# Shaping a minibinder against Rhizobium RepC

The target is the replication initiation protein RepC from Rhizobium, possibly a single domain of it: SLNAGDLGTACPDAMEFIGDVRSDRDLIMGVSRMRGAFGVSASGWEEATREIGALCASATLVYVVQMQTRPAPGSDPIKNAGGYFRAMVRLIKAGQVDLPREIFKMKTVHL

The starting design is a three-helix minibinder of 72 residues: DARREAARRLYELAREFLEAVGPRLSDRVLLAFLRFLRDALERGEADEDFYRNVREFVDEERAEQRAERAAR

Backbone model:
Amino acid sequence: SLNAGDLGTACPDAMEFIGDVRSDRDLIMGVSRMRGAFGVSASGWEEATREIGALCASATLVYVVQMQTRPAPGSDPIKNAGGYFRAMVRLIKAGQVDLPREIFKMKTVHL
Amino acid sequence: DARREAARRLYELAREFLEAVGPRLSDRVLLAFLRFLRDALERGEADEDFYRNVREFVDEERAEQRAERAAR
């Protein structure tokens, strides 16, 4: 399951943009504020929240921004965050990406 | 030319973003953001929608900061 604590550990750089987060609502609102800075349109955001839910969409963008800011070892940098975000949303909806598992893996990168 | 003007607009907006948000960002995150902006310009992705989105973020951040000061 996804929560702000796990995101704070796994995605500390991305969480800096959001600020202080005390609840799922704080996370969702904070991410919606930053989405445009990383190339995610209002319509793309609305579609993502409709398809996989607001919390999952928020965690997805946080993950993408973290990967773009500090890539995992051996990973290529993401140069198109908006495109990567849309691709991730499609894979999550299709059941082909386990976002909680990907978040867990990121926690070990920053130790 | 048009590319030089787009670059100027982007740098002006980035400066406002950094003034409003920068004090709470680490150097790593600030540098990553500047790289994101450079990459967006190179791809021609710095369009009117992009500028509006970043402006809205800056405005919301400043409004939140004003509300925090007023609550004290």
């Amino acid at each position: 399951s996804l929560n702000a604590g796990d995101l704070g550990t796994a995605c500390p750089d991305a969480m800096e943009f959001i600020g202080d987060v005390r609840s799922d609502r704080d996370l969702i609102m904070g991410v919606s504020r930053m989405r445009g800075a990383f190339g995610v349109s209002a319509s793309g955001w609305e579609e993502a929240t409709r398809e996989i839910g607001a919390l999952c969409a928020s965690a997805t963008l946080v993950y993408v921004v973290q990967m773009q800011t500090r890539p995992a070892p051996g990973s290529d940098p993401i140069k198109n965050a908006g495109g990567y975000f849309r691709a991730m949303v499609r894979l999550i909806k299709a059941g082909q990406v386990d976002l909680p598992r990907e978040i867990f893996k990121m926690k070990t990168v920053h130790l | 030319d048009a590319r030089r003007e787009a670059a100027r607009r982007l740098y002006e907006l980035a400066r406002e973003f950094l003034e409003a948000v920068g004090p709470r960002l680490s150097d790593r995150v600030l540098l990553a953001f500047l790289r994101f902006l450079r990459d967006a310009l190179e791809r021609g992705e710095a369009d009117e929608d992009f500028y509006r989105n970043v402006r809205e973020f800056v405005d919301e951040e400043r409004a939140e900061q004003r509300a925090e000061r007023a609550a004290r």

The site combines an acidic edge (target D13 and E16), a nonpolar patch (target F17, M34, A37 and F38) and basic flanks (target R33, R70 and K79). The binder meets it mainly with helices 2 and 3 and the stretch just before helix 2.

All structures and effects on binding here are computed rather than measured, and may be mistaken. Each mutant is made from, and compared with, the best design so far, called the incumbent.

## 1. Position 24

R to E at position 24 is predicted to be severely damaging. The arginine, in helix 1, hydrogen-bonds to the backbone of target E16 and F17. The mutant has no reliable pose, plausibly because glutamate cannot donate those bonds and brings negative charge toward the acidic edge.

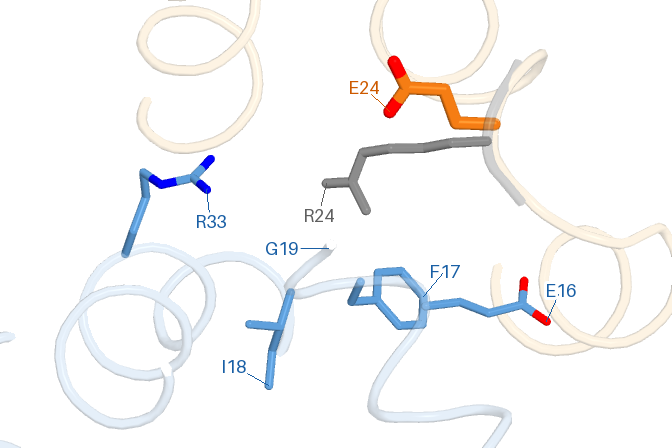
R to E at position 24 near target E16, F17 and R33, with the old side chain gray, the new one orange and target residues blue. In every panel, a dashed line is a polar contact in that particular model; the discussion ignores those that don't recur across predictions.

## 2. Positions 25 and 36

With L to K at position 25 and F to Y at position 36, the mutant ranks far lower. Binder L25 lies against target E16 and F17, and binder F36 against target F38 and Q68. No dependable pose remains. Both substitutions add polarity to packed positions, so either could be responsible.

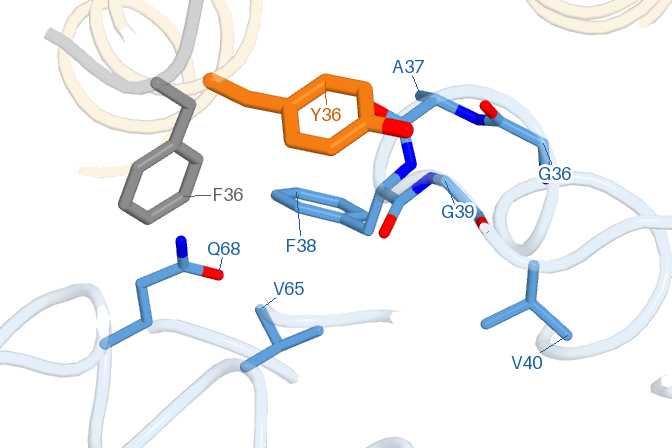
F to Y at position 36, overlaid on the earlier pose, near target F38 and Q68.

## 3. Positions 50 and 57

F to Y at both positions 50 and 57 is predicted to be tolerated, with little change. In helix 3, Y50 gains contact with target G36 and A37, while position 57 trades packing against target M34 for a hydrogen bond to the target F17 backbone. Gains and losses may cancel. The starting design remains the incumbent.

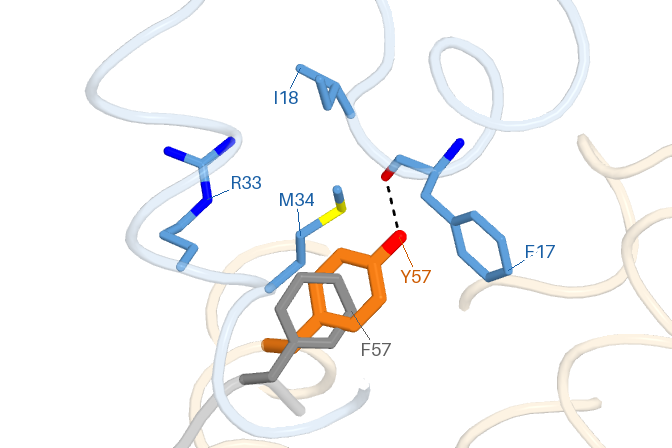
F to Y at position 57 beside target F17, R33 and M34.

## 4. Positions 33 and 50

Predicted affinity increases greatly with F to W at position 33 and F to I at position 50. In helix 2, W33 keeps the old contacts with target F17 and F38 and adds a hydrogen bond to the target A37 backbone, which phenylalanine, lacking a ring NH, cannot make. Binder I50 only grazes target G39. Both substitutions enter the new incumbent.

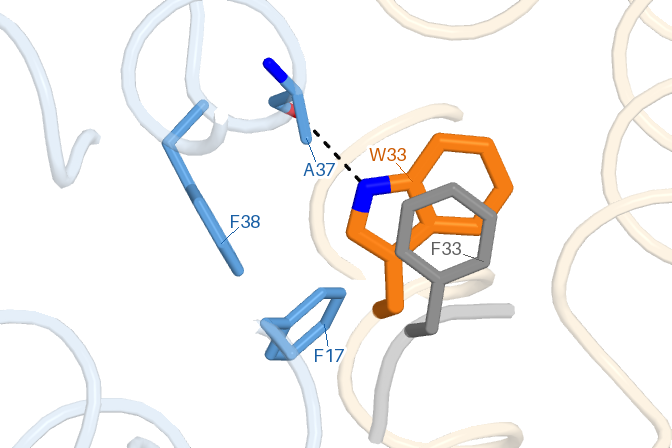
F to W at position 33 among target F17, A37 and F38.

## 5. Positions 28 and 45

R to Q at position 28, with E to R at position 45, sharply decreases predicted affinity. Binder R28 forms a salt bridge with target D13, whereas E45, in a binder loop, just brushes target N80. The mutant cannot be placed with confidence. Losing the charge pair is a plausible cause, though R45 may contribute.

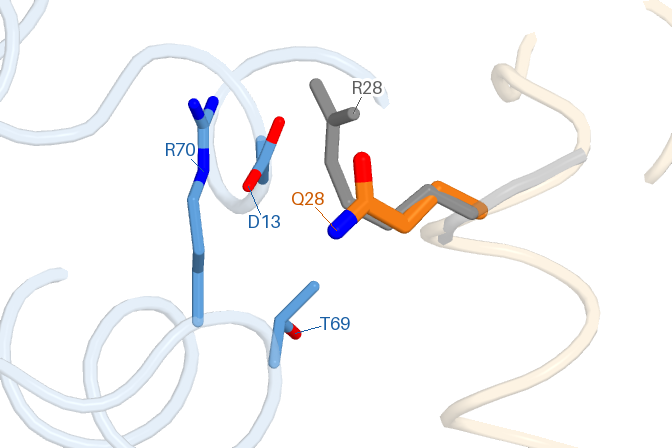
R to Q at position 28, overlaid on the earlier pose, near target D13, T69 and R70.

## 6. Positions 43 and 50

The mutant carrying R to N at position 43 and I to K at position 50 ranks much lower. Binder R43 hydrogen-bonds to the target K79 backbone and rests against target N80; the shorter asparagine keeps neither contact. Binder K50 merely skims target G39 and N80, probably offering little in return.

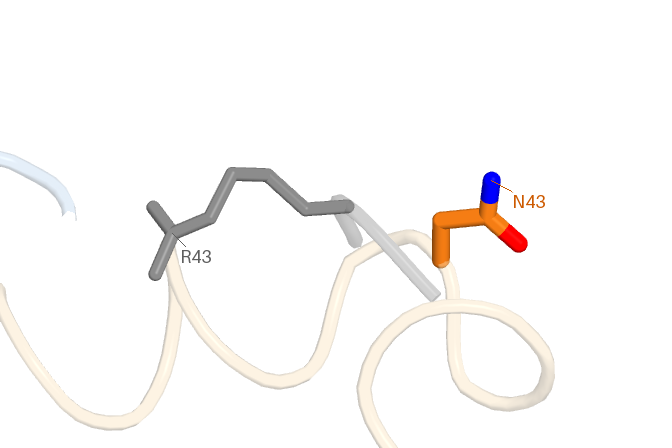
R to N at position 43, with the old binder overlaid on the new pose and no target residue near enough to draw.

## 7. Position 17

F to Y at position 17 is predicted to be very damaging. This helix 1 residue touches the target's own F17 both before and after, so the contacts do not explain the drop. One possibility is that the added hydroxyl sits in nonpolar surroundings without a partner.

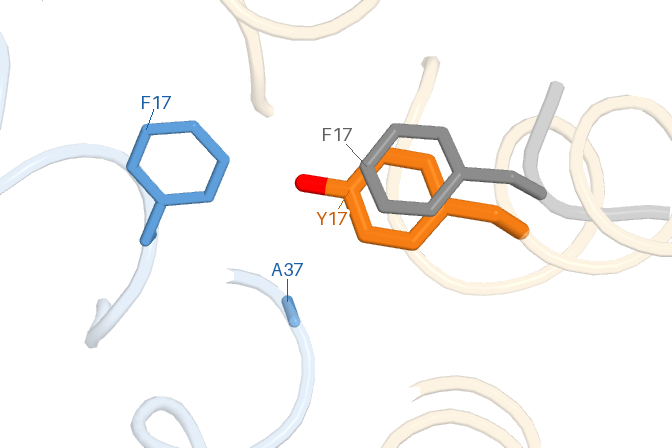
F to Y at binder position 17 near target F17 and A37.

## 8. Positions 32 and 57

Predicted affinity decreases steeply after A to I at position 32 and F to D at position 57. Binder A32 meets target T69, and binder F57 covers target R33, M34, G36 and A37. The pose becomes uncertain. Isoleucine may crowd a tight spot, while aspartate replaces a broad nonpolar surface with a charge.

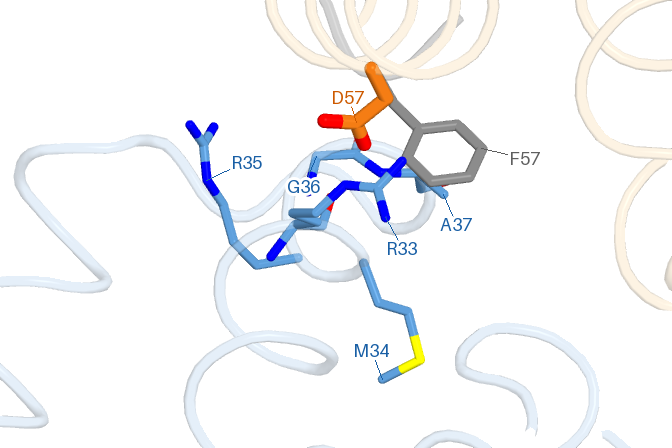
F to D at position 57, overlaid on the earlier pose, near target R33, M34, G36 and A37.

## 9. Positions 13 and 54

L to D at position 13 plus V to I at position 54 ranks far below the incumbent. Binder V54 touches target A37 and shares a backbone hydrogen bond with target G36; isoleucine leaves only faint contact. Position 13 has no steady target contact either way, but aspartate there could destabilize the binder's fold.

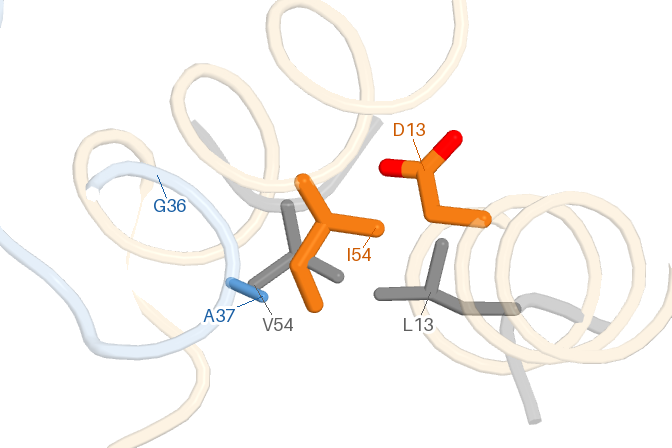
V to I at position 54 and L to D at position 13, with target G36 and A37.

## 10. Position 50

I to F at position 50 is predicted to be advantageous. The restored ring settles against target G39, whose lack of a side chain may suit a flat partner, and binder R43 gains packing against target K79. This new incumbent differs from the start only by W33, so the tryptophan earns the credit for mutant 4's gain.

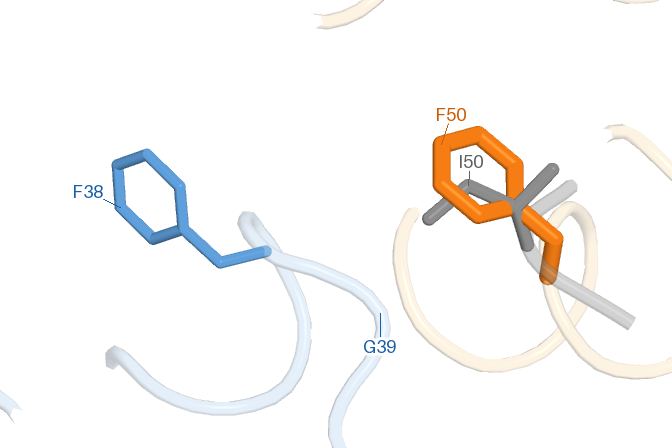
I to F at position 50 beside target F38 and G39.

## 11. Positions 28 and 61

Combining R to D at position 28 with E to D at position 61 greatly decreases predicted affinity. The original residues form salt bridges with target D13 and R33, respectively, and the mutant finds no trustworthy pose. Binder D28 would face a like charge, while the shorter D61 may fall short of its partner.

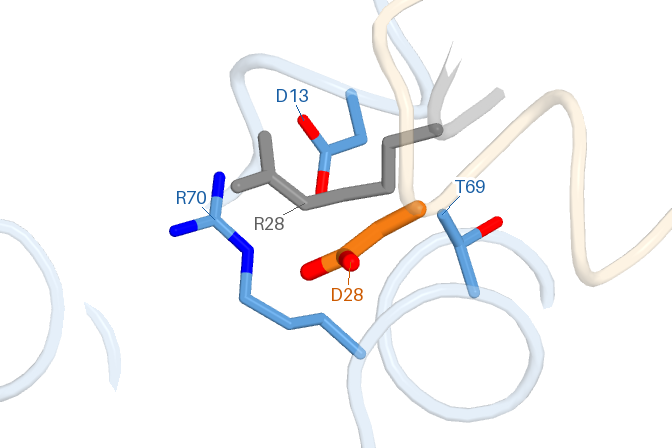
R to D at position 28, overlaid on the earlier pose, near target D13, T69 and R70.

## 12. Positions 50 and 61

F to Y at position 50 and E to V at position 61 are together predicted to be highly damaging. Binder Y50 still contacts target G39, but V61 cannot pair with target R33, and binder R24 loses its bond to the target E16 backbone. Mutant 3 tolerated Y50, which points tentatively to the valine, although the background differs.

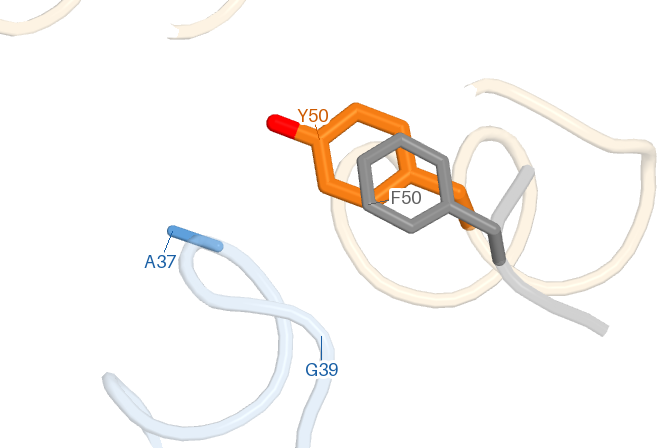
F to Y at position 50 near target A37 and G39.

## 13. Positions 29 and 54

With V to E at position 29 and V to I at position 54, the design ranks much lower. Binder V29 nestles among target D13, E16 and F17, where glutamate would likely be repelled by the acids. No credible pose emerges. Binder I54, which also appeared in mutant 9, may share the blame.

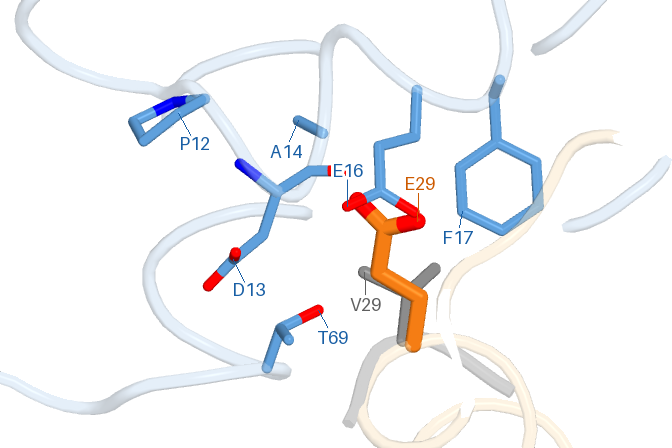
V to E at position 29, overlaid on the earlier pose, among target D13, E16 and F17.

## 14. Positions 3 and 40

R to E at position 3 with A to M at position 40 ranks higher and becomes the incumbent. Position 3 makes no steady target contact, but methionine reaches target N80, which alanine did not. Binder F36 gains target N80 and A81, and binder D39 gains target K79. This wider footprint may outweigh losing binder E61's salt bridge, though neither substitution is tested alone.

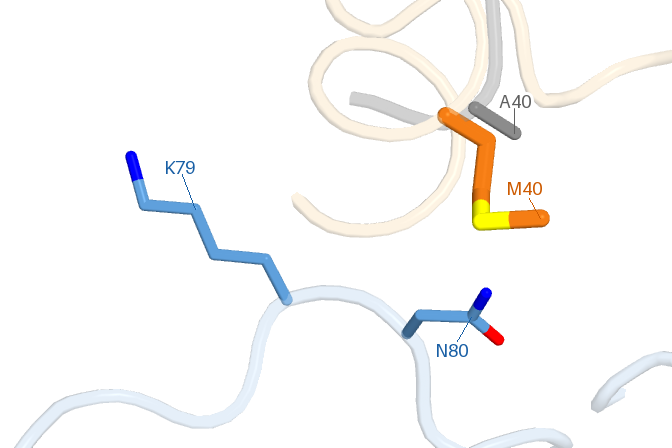
A to M at position 40 beside target K79 and N80.

## 15. Positions 33 and 53

W to P at position 33, alongside N to R at position 53, is predicted to be severely damaging. Binder N53 fits against target G36, G39 and S41, where arginine may be too bulky. Proline removes the tryptophan's packing and hydrogen bond and probably distorts helix 2. The mutant's placement is unreliable.

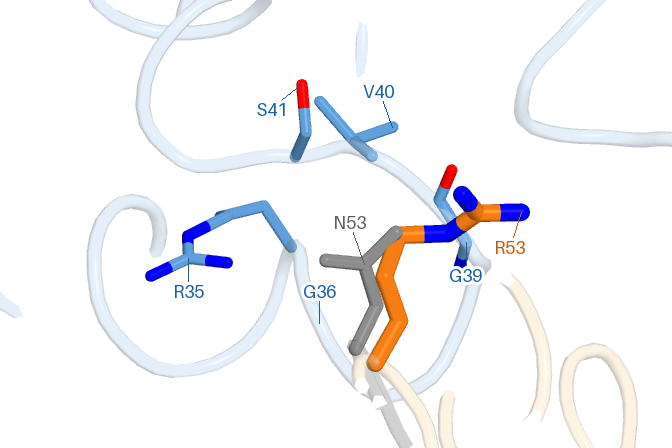
N to R at position 53, overlaid on the earlier pose, near target G36, G39 and S41.

## 16. Positions 40 and 45

Predicted affinity decreases sharply with M to F at position 40 and E to R at position 45. Binder F40 only brushes target K79 and N80, perhaps fitting less well than flexible methionine. Binder R45 touches target N80 but lacks the hydrogen bond that E45 makes there. Binder F36 also loses target N80 and A81.

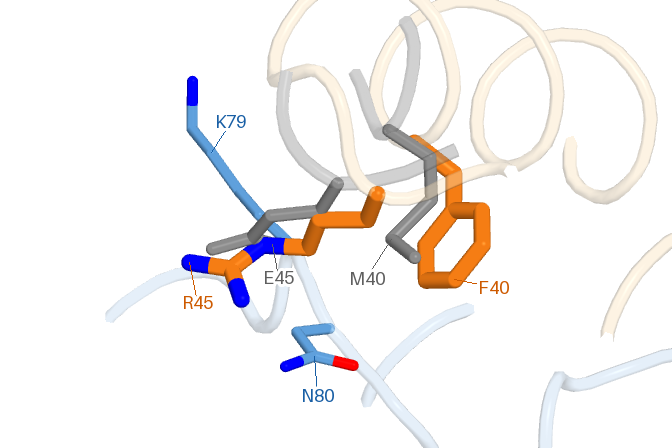
M to F at position 40 and E to R at position 45, near target K79 and N80.

## 17. Positions 39 and 40

The pairing of D to K at position 39 and M to E at position 40 ranks far lower. Binder K39 loses contact with target K79, possibly through repulsion, and E40 makes only glancing contact with target K79 and N80. Binder E61 regains its salt bridge to target R33, without rescuing the mutant.

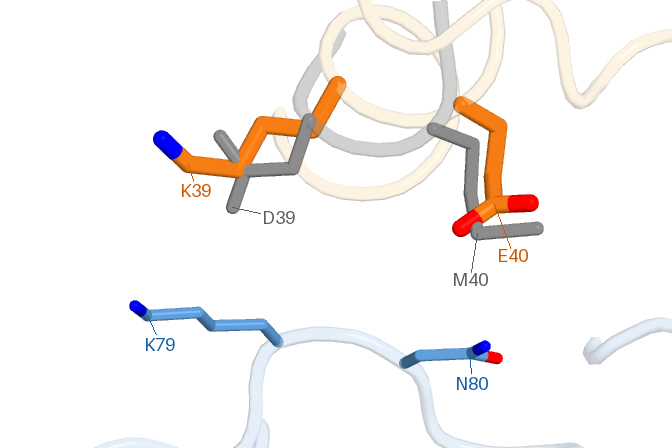
D to K at position 39 and M to E at position 40, near target K79 and N80.

## 18. Position 17

F to Y at position 17, now on the current incumbent, is again predicted to be very damaging. Contact with target F17 persists, but binder F36 and M40 lose target N80, and binder D39 loses target K79. The hydroxyl may shift the binder enough to loosen these distant contacts.

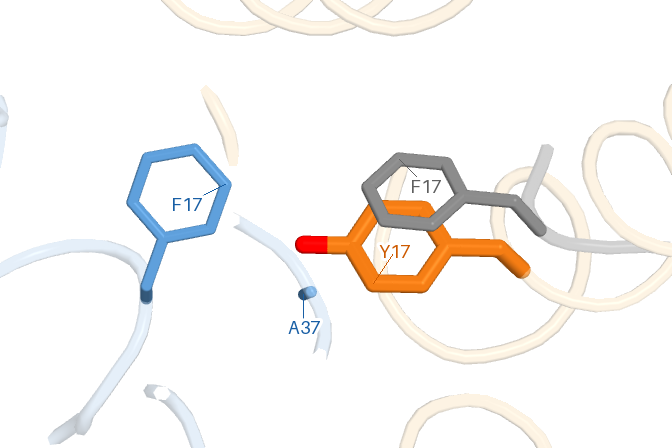
F to Y at binder position 17 near target F17 and A37.

## What the predictions favor

Mutant 14 is the best design overall, ranking far above the start with a confidently modelled interface. It carries R to E at position 3, F to W at position 33 and A to M at position 40.

Final sequence: DAEREAARRLYELAREFLEAVGPRLSDRVLLAWLRFLRDMLERGEADEDFYRNVREFVDEERAEQRAERAAR

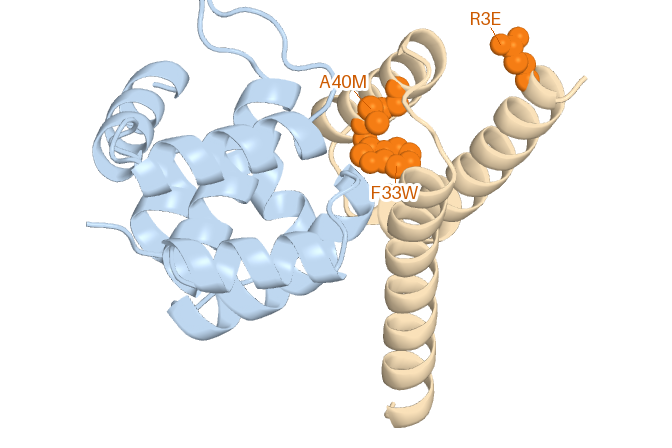
The final complex, with the target pale blue, the binder pale orange and side chains that differ from the start as orange spheres.

The predictions favor a nonpolar center over target F17, F38 and neighboring residues, supplied by binder F17, L25, V29, F36 and F57. Tryptophan at position 33 is the clearest gain, combining packing with a hydrogen bond to the target backbone. Phenylalanine suits position 50 better than isoleucine, and compact A32, N53 and V54 appear to fit their places.

At the acidic edge, the favored binder keeps R24 to bond with the target backbone and R28 to pair with target D13. Against the target's K79 and N80 loop, it offers D39, a flexible M40, a long R43 and a hydrogen-bonding E45.

The predictions argue against tyrosine at binder position 17 and glutamate at 24. Less firmly, since these changes came in pairs, they disfavor acids facing target D13, charges in the nonpolar center, proline within helix 2 and weakened contact with the target's K79 and N80 loop.